The target is a TfoX N-terminal domain-containing protein from Rubellimicrobium mesophilum. The site combines strands bearing hydrophobic side chains, among them Leu36, Leu41, Leu51 and Trp81, with loops that include the stretch from Pro71 to Lys79. Several basic residues lie alongside.

The target sequence is: MDLAMRDRDLEQRLRADLTTRDGITETTMFGSLAFLLRGNLLACASHEGLLARLGRGNEGWALALPGVTTPMSGTRSMKGWVRLPPGLAADPALRARVLDAATAFVASLPPK

The binder is a nanobody, which starts as: EVQLVESGGGLVQAGGSLRLSCVASGINIEFSFMAWYRQPPGNERDWVATIIDDDTDYADSVKGRFTVSRDNAKNTLYLQMNSLEPEDTATYYCWDFKIDIWGQGTLVTVSS

Structure prediction before any mutation:
């Protein structure tokens, strides 16, 4: 049984922010909505907020903001990723800044 | 129902190689955040490797010897283990971040 918790409002906000960018596609992954840039994972939306792939060494400015955290994979931090809780992810200026940084990093990766 | 099933364990001589498999059902693992852990007999469970999209990370003790990979067509996670040492003896588990479930494990015994 897949009981993944979706956040439809956040998904719609991410679509609005991202659909005008070249190479963006969507897929459902592990019960969340994920956005890909030329086949590489860019960001995920779920009930717990926005996960964004800033790249290793590029996440420091975001992590300095109150409430922004490094997501965990079991006992290990997910280096290069940040999580914005729903309240922060609702802020359009912050969300755009995070998505722009994620886009810049993921665009540097080989397309798939 | 979501399941992770490990296989491929067994008895192998030091210096040998073994490939573990983790077959997932009930979820698509293509972009899942997944990891391998191991539990030596009588000891705590240790992190071995993580894979997120194409980004991998390894414990220092296995770096250069173990490779984690994914075959999306078979919905299967792999751990290729080369240059095995007696201290690699453990039950190996795969793990999925979003669902937070473990497989049943597969025993690897490395004899000298």
């Amino acid at each position: 049984m897949d009981l993944a918790m979706r956040d439809r409002d956040l998904e719609q906000r991410l679509r609005a922010d991202l659909t005008t960018r070249d190479g963006i596609t969507e897929t459902t992954m592990f019960g969340s909505l994920a956005f890909l840039l030329r086949g590489n994972l860019l960001a995920c939306a779920s009930h717990e907020g926005l996960l964004a792939r800033l790249g290793r060494g590029n996440e420091g400015w975001a992590l300095a903001l109150p409430g922004v955290t490094t997501p965990m994979s079991g006992t290990r931090s997910m280096k290069g990723w940040v999580r914005l809780p729903p309240g922060l992810a609702a802020d359009p200026a912050l969300r755009a800044r995070v998505l722009d940084a994620a886009t810049a990093f993921v665009a540097s990766l080989p397309p798939k | 129902e979501v399941q992770l099933v490990e296989s491929g364990g067994g008895l192998v001589q030091a210096g040998g190689s073994l490939r573990l498999s983790c077959v997932a059902s009930g979820i698509n693992i293509e972009f899942s955040f997944m990891a391998w852990y191991r539990q030596p007999p009588g000891n705590e469970r240790d992190w071995v490797a993580t894979i997120i999209d194409d980004d991998t990370d390894y414990a220092d003790s296995v770096k250069g010897r173990f490779t984690v990979s994914r075959d999306n067509a078979k919905n299967t996670l792999y751990l290729q283990m080369n240059s095995l040492e007696p201290e690699d003896t453990a039950t190996y588990y795969c793990w999925d971040f979003k669902i937070d479930i473990w497989g049943q494990g597969t025993l690897v015994t490395v004899s000298s």

Numbering runs sequentially along each chain and follows no antibody scheme. All structures and outcomes here are computed, and none has been checked by experiment. Each mutant is made from the running best, initially the starting design, and compared with it.

Grafting F33L onto the running best is predicted to loosen its grip on the target. The binder's Phe33, in CDR1, packs against target Leu41, Leu51, Met78 and Trp81, whereas the mutant has no reliable pose. Leucine may be too small to span this hydrophobic patch.

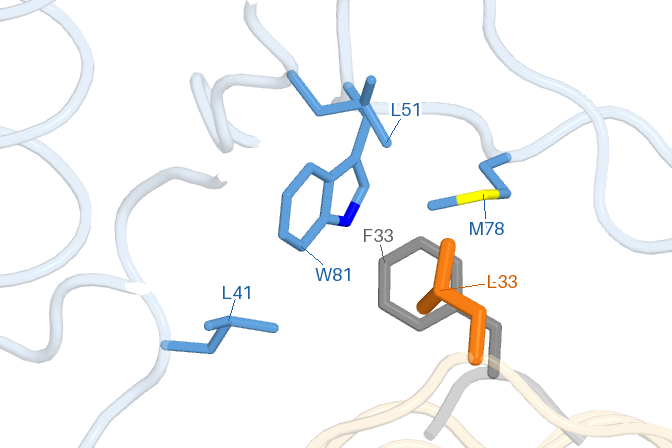
F33L beside target Leu41, Leu51, Met78 and Trp81, with the old side chain gray, the new one orange and target residues blue. Here and below, any dashes link polar atoms that lie close in one sampled model; only those that persist from model to model count as bonds in the text.

The predicted binding outcome for F33W is a loss. Tryptophan keeps an aromatic ring where Phe33 meets that patch, yet no convincing complex forms. With smaller and larger residues both faring worse, the fit in this design seems to depend on shape as well as hydrophobicity.

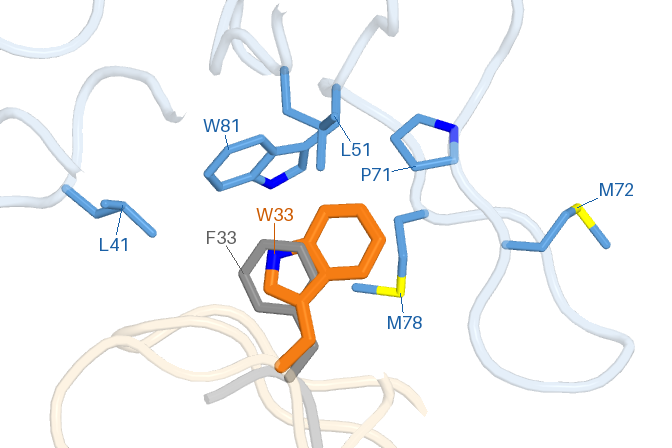
F33W with target Leu41, Leu51, Pro71, Met72, Met78 and Trp81.

The I52L swap compromises predicted affinity for the target. The binder's Ile52, in CDR2, rests on target Met78 and Trp81. Leucine has the same volume with different branching, and the mutant's pose is too uncertain to show why that matters.

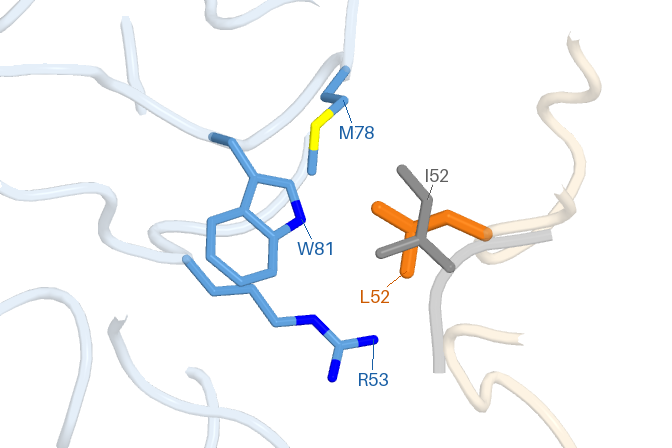
I52L with target Arg53, Met78 and Trp81.

Binding is modelled for D55I, and the swap hurts it. The binder's Asp55, also in CDR2, forms a salt bridge with target Arg56. Isoleucine cannot pair with that charge, which may be why the mutant finds no dependable pose.

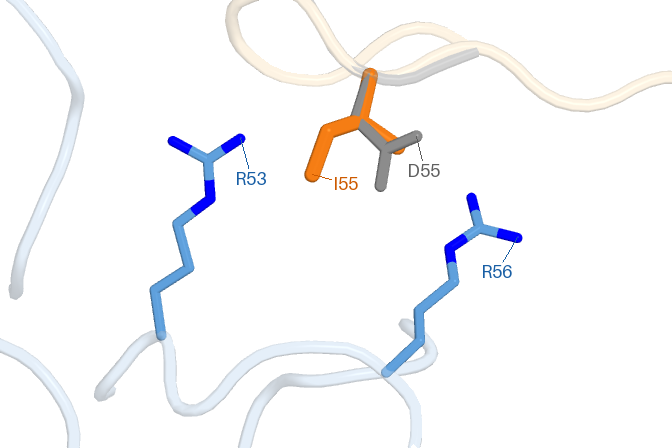
D55I, overlaid on the earlier pose, with target Arg53 and Arg56.

When introduced together, F33W and K98M impair predicted binding. The pair disturbs both the hydrophobic contacts of Phe33 and the packing of Lys98, in CDR3, against target Phe30, and the placement becomes uncertain. Methionine does not rescue the tryptophan, but its own effect cannot be separated.

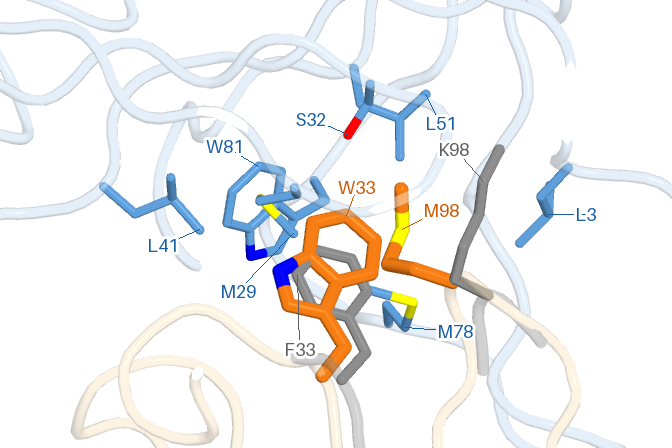
F33W and K98M with target residues including Met29, Ser32, Leu41 and Trp81.

Consider T50I with I52L, which tends to worsen modelled binding. In CDR2, Thr50 only grazes target Ser73, while Ile52 lies against Met78 and Trp81. No trustworthy pose results, and since I52L alone also loses, little can be inferred about position 50.

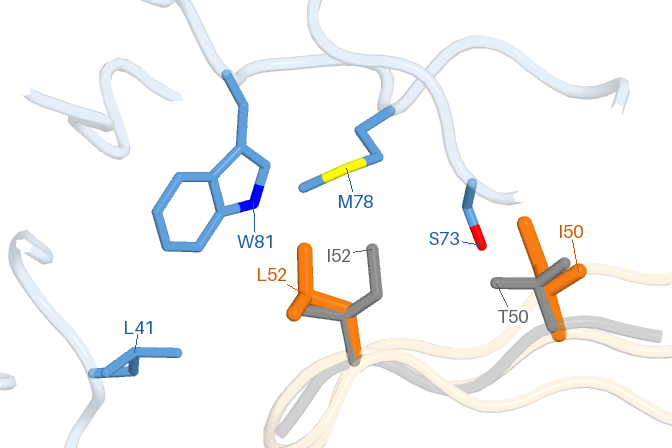
T50I and I52L, overlaid on the earlier pose, with target Leu41, Ser73, Met78 and Trp81.

Grafting K98D onto the running best weakens its predicted hold. Lysine's long aliphatic stem can lie along target Phe30, whereas aspartate is short and oppositely charged. Either difference could account for the mutant's poorly defined pose.

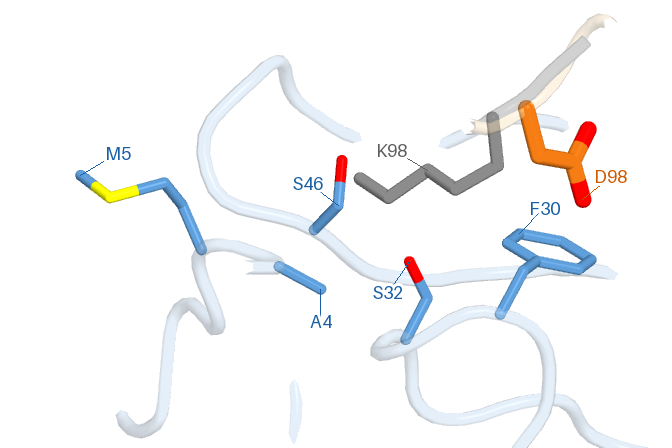
K98D, overlaid on the earlier pose, with target residues including Phe30, Ser32 and Ser46.

For F33W with F97R, the predicted outcome is a gain, and this mutant becomes the running best. Trp33 packs on target Pro71, Met72 and Ser73, in place of the patch that Phe33 used. In CDR3, Phe97 gives up its packing on Met72, and Arg97 forms a salt bridge with target Glu48, although it also approaches the like charge of Arg83.

Elsewhere, the binder's Asp55 gains packing on target Arg53 and Met78 and takes over the Arg53 salt bridge from Asp53. Binder Tyr37 loses its hydrogen bond to the backbone of target Thr75, and binder Asp57 its salt bridge to Lys79. Because F33W alone loses, Arg97 appears to make the tryptophan acceptable, but without a mutant carrying only F97R, the gain belongs to the pair.

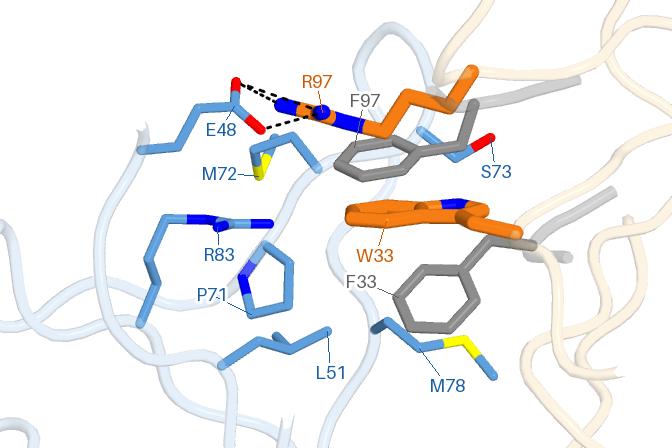
F33W and F97R with target residues including Glu48, Pro71, Met72, Ser73 and Arg83.

The D53Y swap severely compromises predicted affinity. The binder's Asp53, in CDR2, packs on target Leu41, hydrogen-bonds to its backbone and forms a salt bridge with Lys112. The mutant has no credible pose, perhaps because tyrosine is too bulky for a position so near the target's backbone.

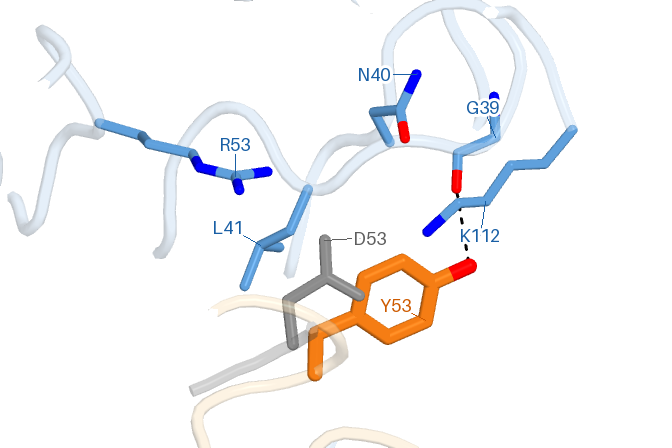
D53Y with target Gly39, Asn40, Leu41, Arg53 and Lys112.

Modelled binding is evaluated for D54I, which hurts it badly. The binder's Asp54 also pairs with target Lys112, and the complex becomes uncertain with isoleucine in its place. A branched hydrocarbon is probably a poor neighbour for this basic edge of the site.

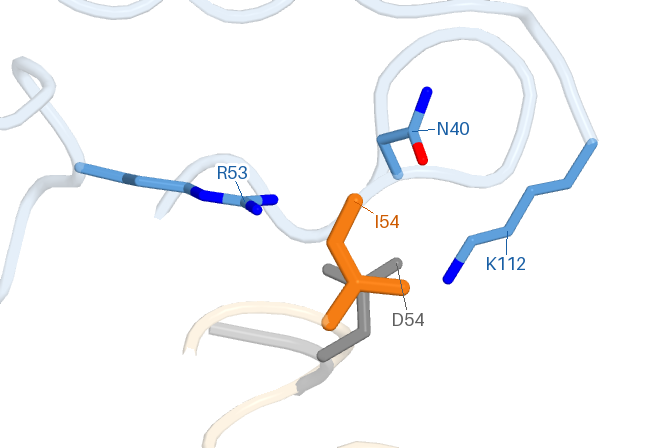
D54I with target Asn40, Arg53 and Lys112.

When introduced into this binder, Y58K has essentially no effect on predicted binding. Tyr58, in CDR2, merely brushes target Arg76, and lysine makes no lasting contact. A salt bridge from binder Asp57 to Arg76 also disappears, suggesting that this margin contributes little. The swap is not kept.

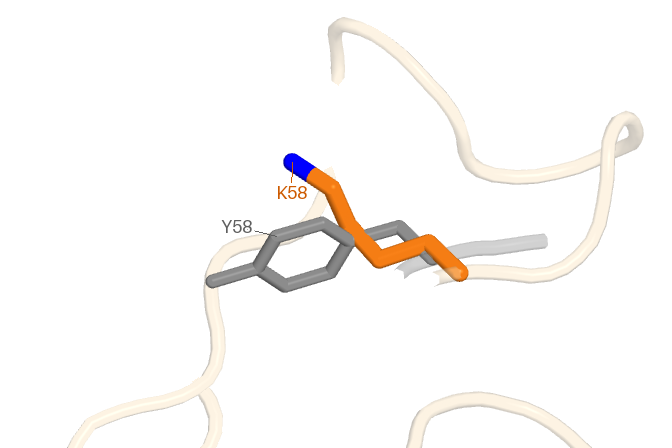
Y58K, with no target residue close enough to be drawn.

Consider F31Y, which tends to leave predicted binding alone. Phe31, in CDR1, packs on target Thr27, Met29 and Leu36. Tyrosine retains Thr27 and Leu36, so either ring seems adequate, even though the Met29 contact and the bridge from Asp57 to Arg76 lapse. The running best keeps Phe31.

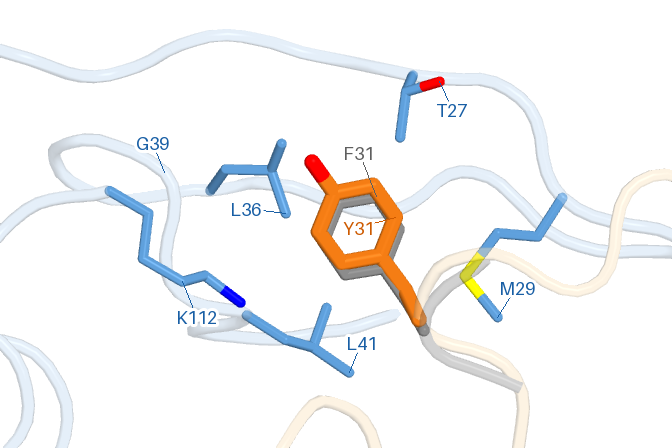
F31Y with target residues including Thr27, Met29 and Leu36.

Grafting W33T onto the running best greatly loosens its predicted grip. Trp33 lays a broad ring against target Pro71, Met72 and Ser73. Threonine is presumably too small to cover that loop, and the mutant cannot be placed reliably.

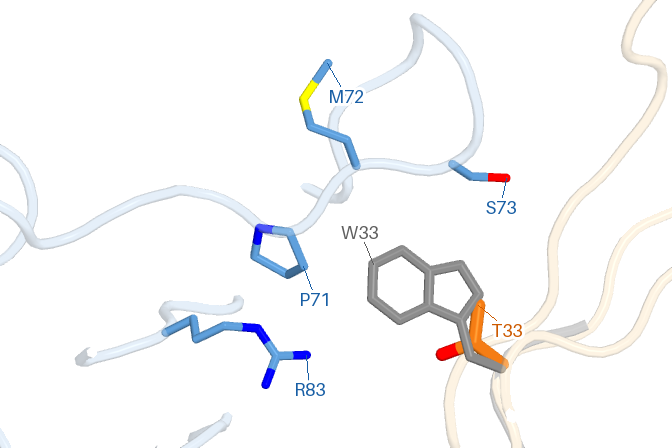
W33T, overlaid on the earlier pose, with target Pro71, Met72, Ser73 and Arg83.

The predicted outcome for I52L, now alongside Trp33 and Arg97, is a large gain, and the mutant becomes the running best. Leucine packs on target Met78 and Trp81 just as isoleucine does, so its own partners do not explain the result. However, Trp33 now reaches Met78 and Arg97 packs on Ser73, while the bridge from Asp57 to Arg76 is lost. The altered branching may let neighbouring side chains settle more closely. A swap that loses in the starting design can thus win once its surroundings change.

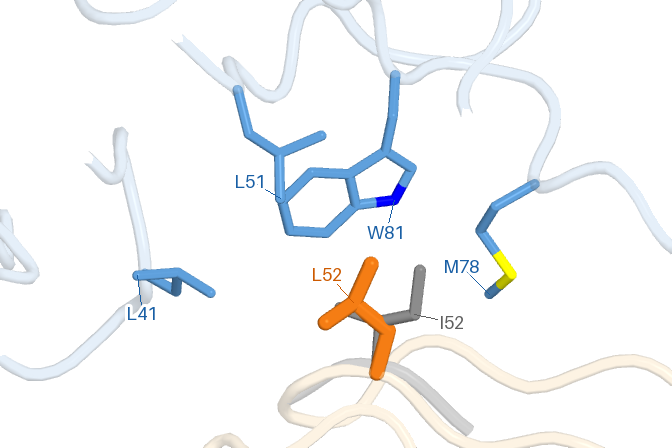
I52L with target Leu41, Leu51, Met78 and Trp81.

Together, D53L and D54E sharply compromise predicted affinity. In the running best, Asp53 contacts target Leu41 and Lys112, and Asp54 forms salt bridges with Arg53 and Lys112. The mutant has no well-defined pose. Leucine removes a polar group and glutamate moves a charge outward, and either could be responsible.

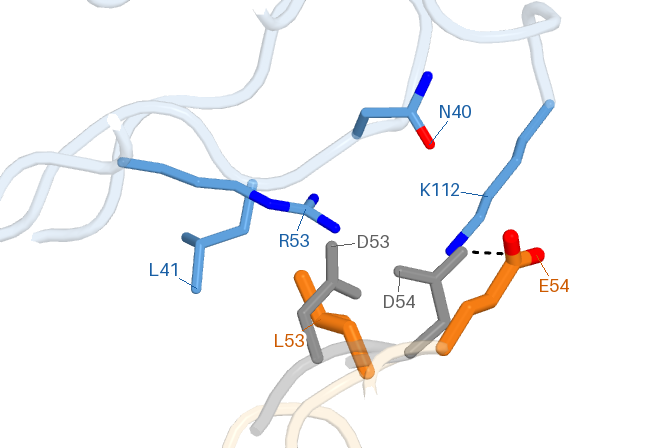
D53L and D54E with target Asn40, Leu41, Arg53 and Lys112.

Binding is computed for I99A, which helps it, and this mutant becomes the running best. At this CDR3 position, alanine packs on target Phe30 as isoleucine does. The adjacent Lys98 gains contact with Met5, on a target helix, while Asp54 loses its bridge to Arg53. Trimming the side chain may allow CDR3 to sit more comfortably.

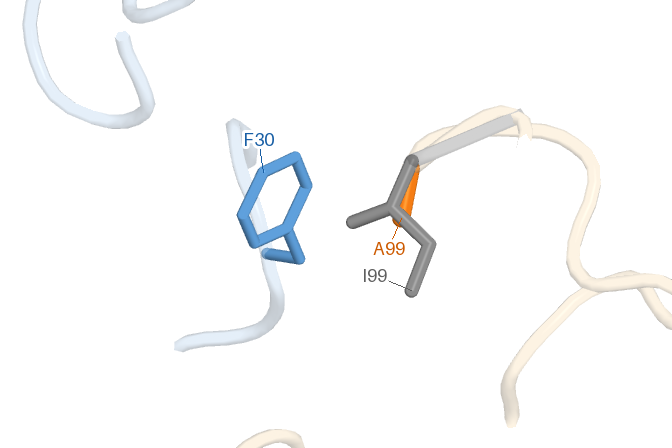
I99A with target Phe30.

When introduced into this binder, D55T greatly impairs predicted binding. Asp55 packs on target Arg53 and Met78, forms salt bridges with Arg53 and Arg56, and hydrogen-bonds to Trp81. Threonine holds no steady contact, and the binder adopts a different pose. Together with the earlier isoleucine result, this suggests that the carboxylate helps anchor CDR2.

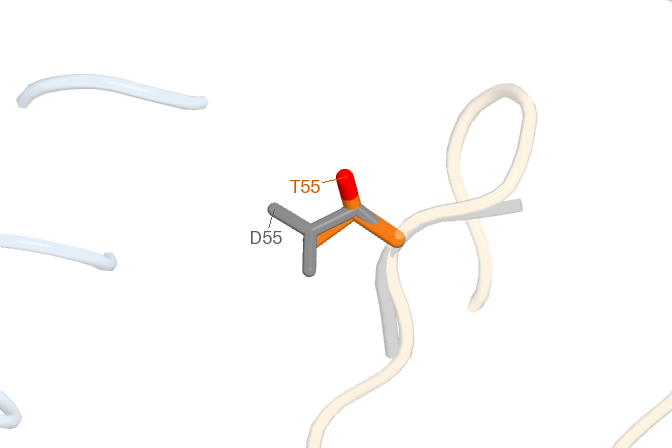
D55T, with the old binder overlaid on the new pose and no target residue near enough to draw.

Consider D53S, which tends to leave modelled binding where it is. Serine loses the hydrogen bond to target Leu41 and the salt bridge to Lys112, but packs on Leu41 and Trp81, while Asp54 regains its bridge to Arg53. The charge at position 53 therefore looks dispensable, and size better explains the tyrosine result. The running best retains Asp53.

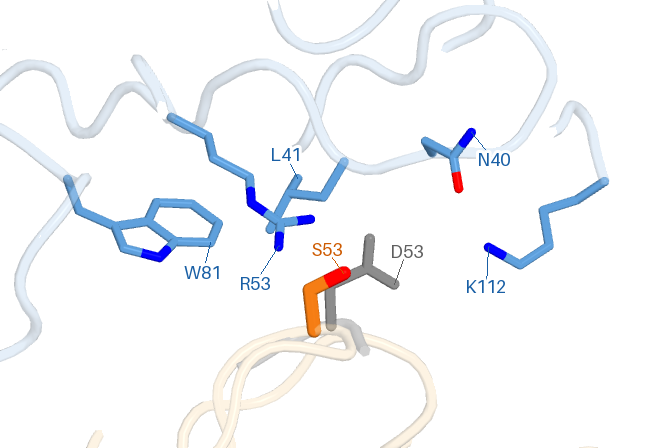
D53S with target Asn40, Leu41, Arg53, Trp81 and Lys112.

Grafting W33L and T56V onto the running best drastically loosens its predicted grip. Trp33 covers target Pro71, Met72, Ser73 and Met78, of which leucine reaches only Pro71. In CDR2, Thr56 makes a backbone hydrogen bond with target Arg56, whereas valine just skims Arg56 and Met78. Arg97 also loses its hydrogen bond to the Met72 backbone and its packing on Ser73, and Lys98 leaves Met5. The lost coverage echoes W33T, although the valine may share responsibility.

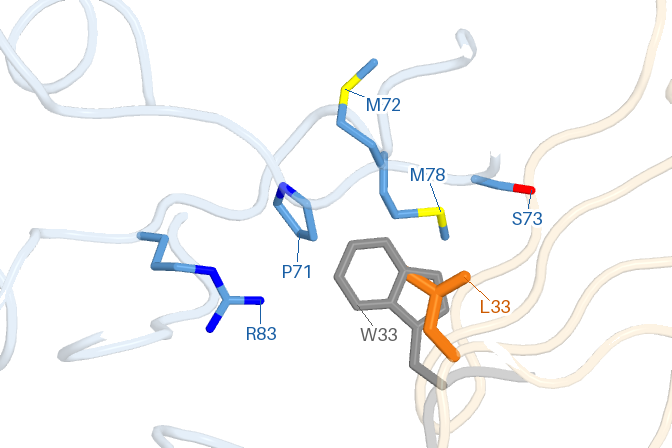
W33L with target Pro71, Met72, Ser73, Met78 and Arg83.

The best design overall carries F33W, I52L, F97R and I99A. It has a confidently modelled interface and is predicted to bind far better than the starting design.

Its sequence is: EVQLVESGGGLVQAGGSLRLSCVASGINIEFSWMAWYRQPPGNERDWVATILDDDTDYADSVKGRFTVSRDNAKNTLYLQMNSLEPEDTATYYCWDRKADIWGQGTLVTVSS

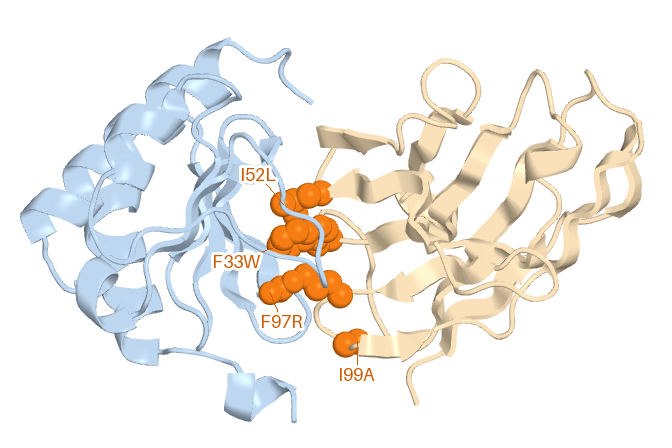
The final complex, with the target pale blue, the binder pale orange and side chains that differ from the start as orange spheres.

Against this target, the predictions favor tryptophan at binder position 33, covering the target loop from Pro71 to Met78, paired with arginine at 97, which reaches Glu48. With that pair present, leucine is preferred at 52 against Met78 and Trp81. Position 31 accepts phenylalanine or tyrosine against Thr27 and Leu36. Beside target Phe30, alanine is favored over isoleucine at 99, next to a lysine at 98 that in the final model also hydrogen-bonds to Ser46 and pairs with Glu48.

The basic edge formed by target Arg53, Arg56 and Lys112 is best met by aspartates at binder positions 54 and 55. Position 53 tolerates either aspartate or serine, and position 58 appears to matter little. The predictions disfavor small side chains at 33, a bulky ring at 53, uncharged replacements at 54 or 55, and aspartate at 98. They also caution against judging positions 33 and 52 in isolation, since the preferred residue at each depends on the rest of the interface.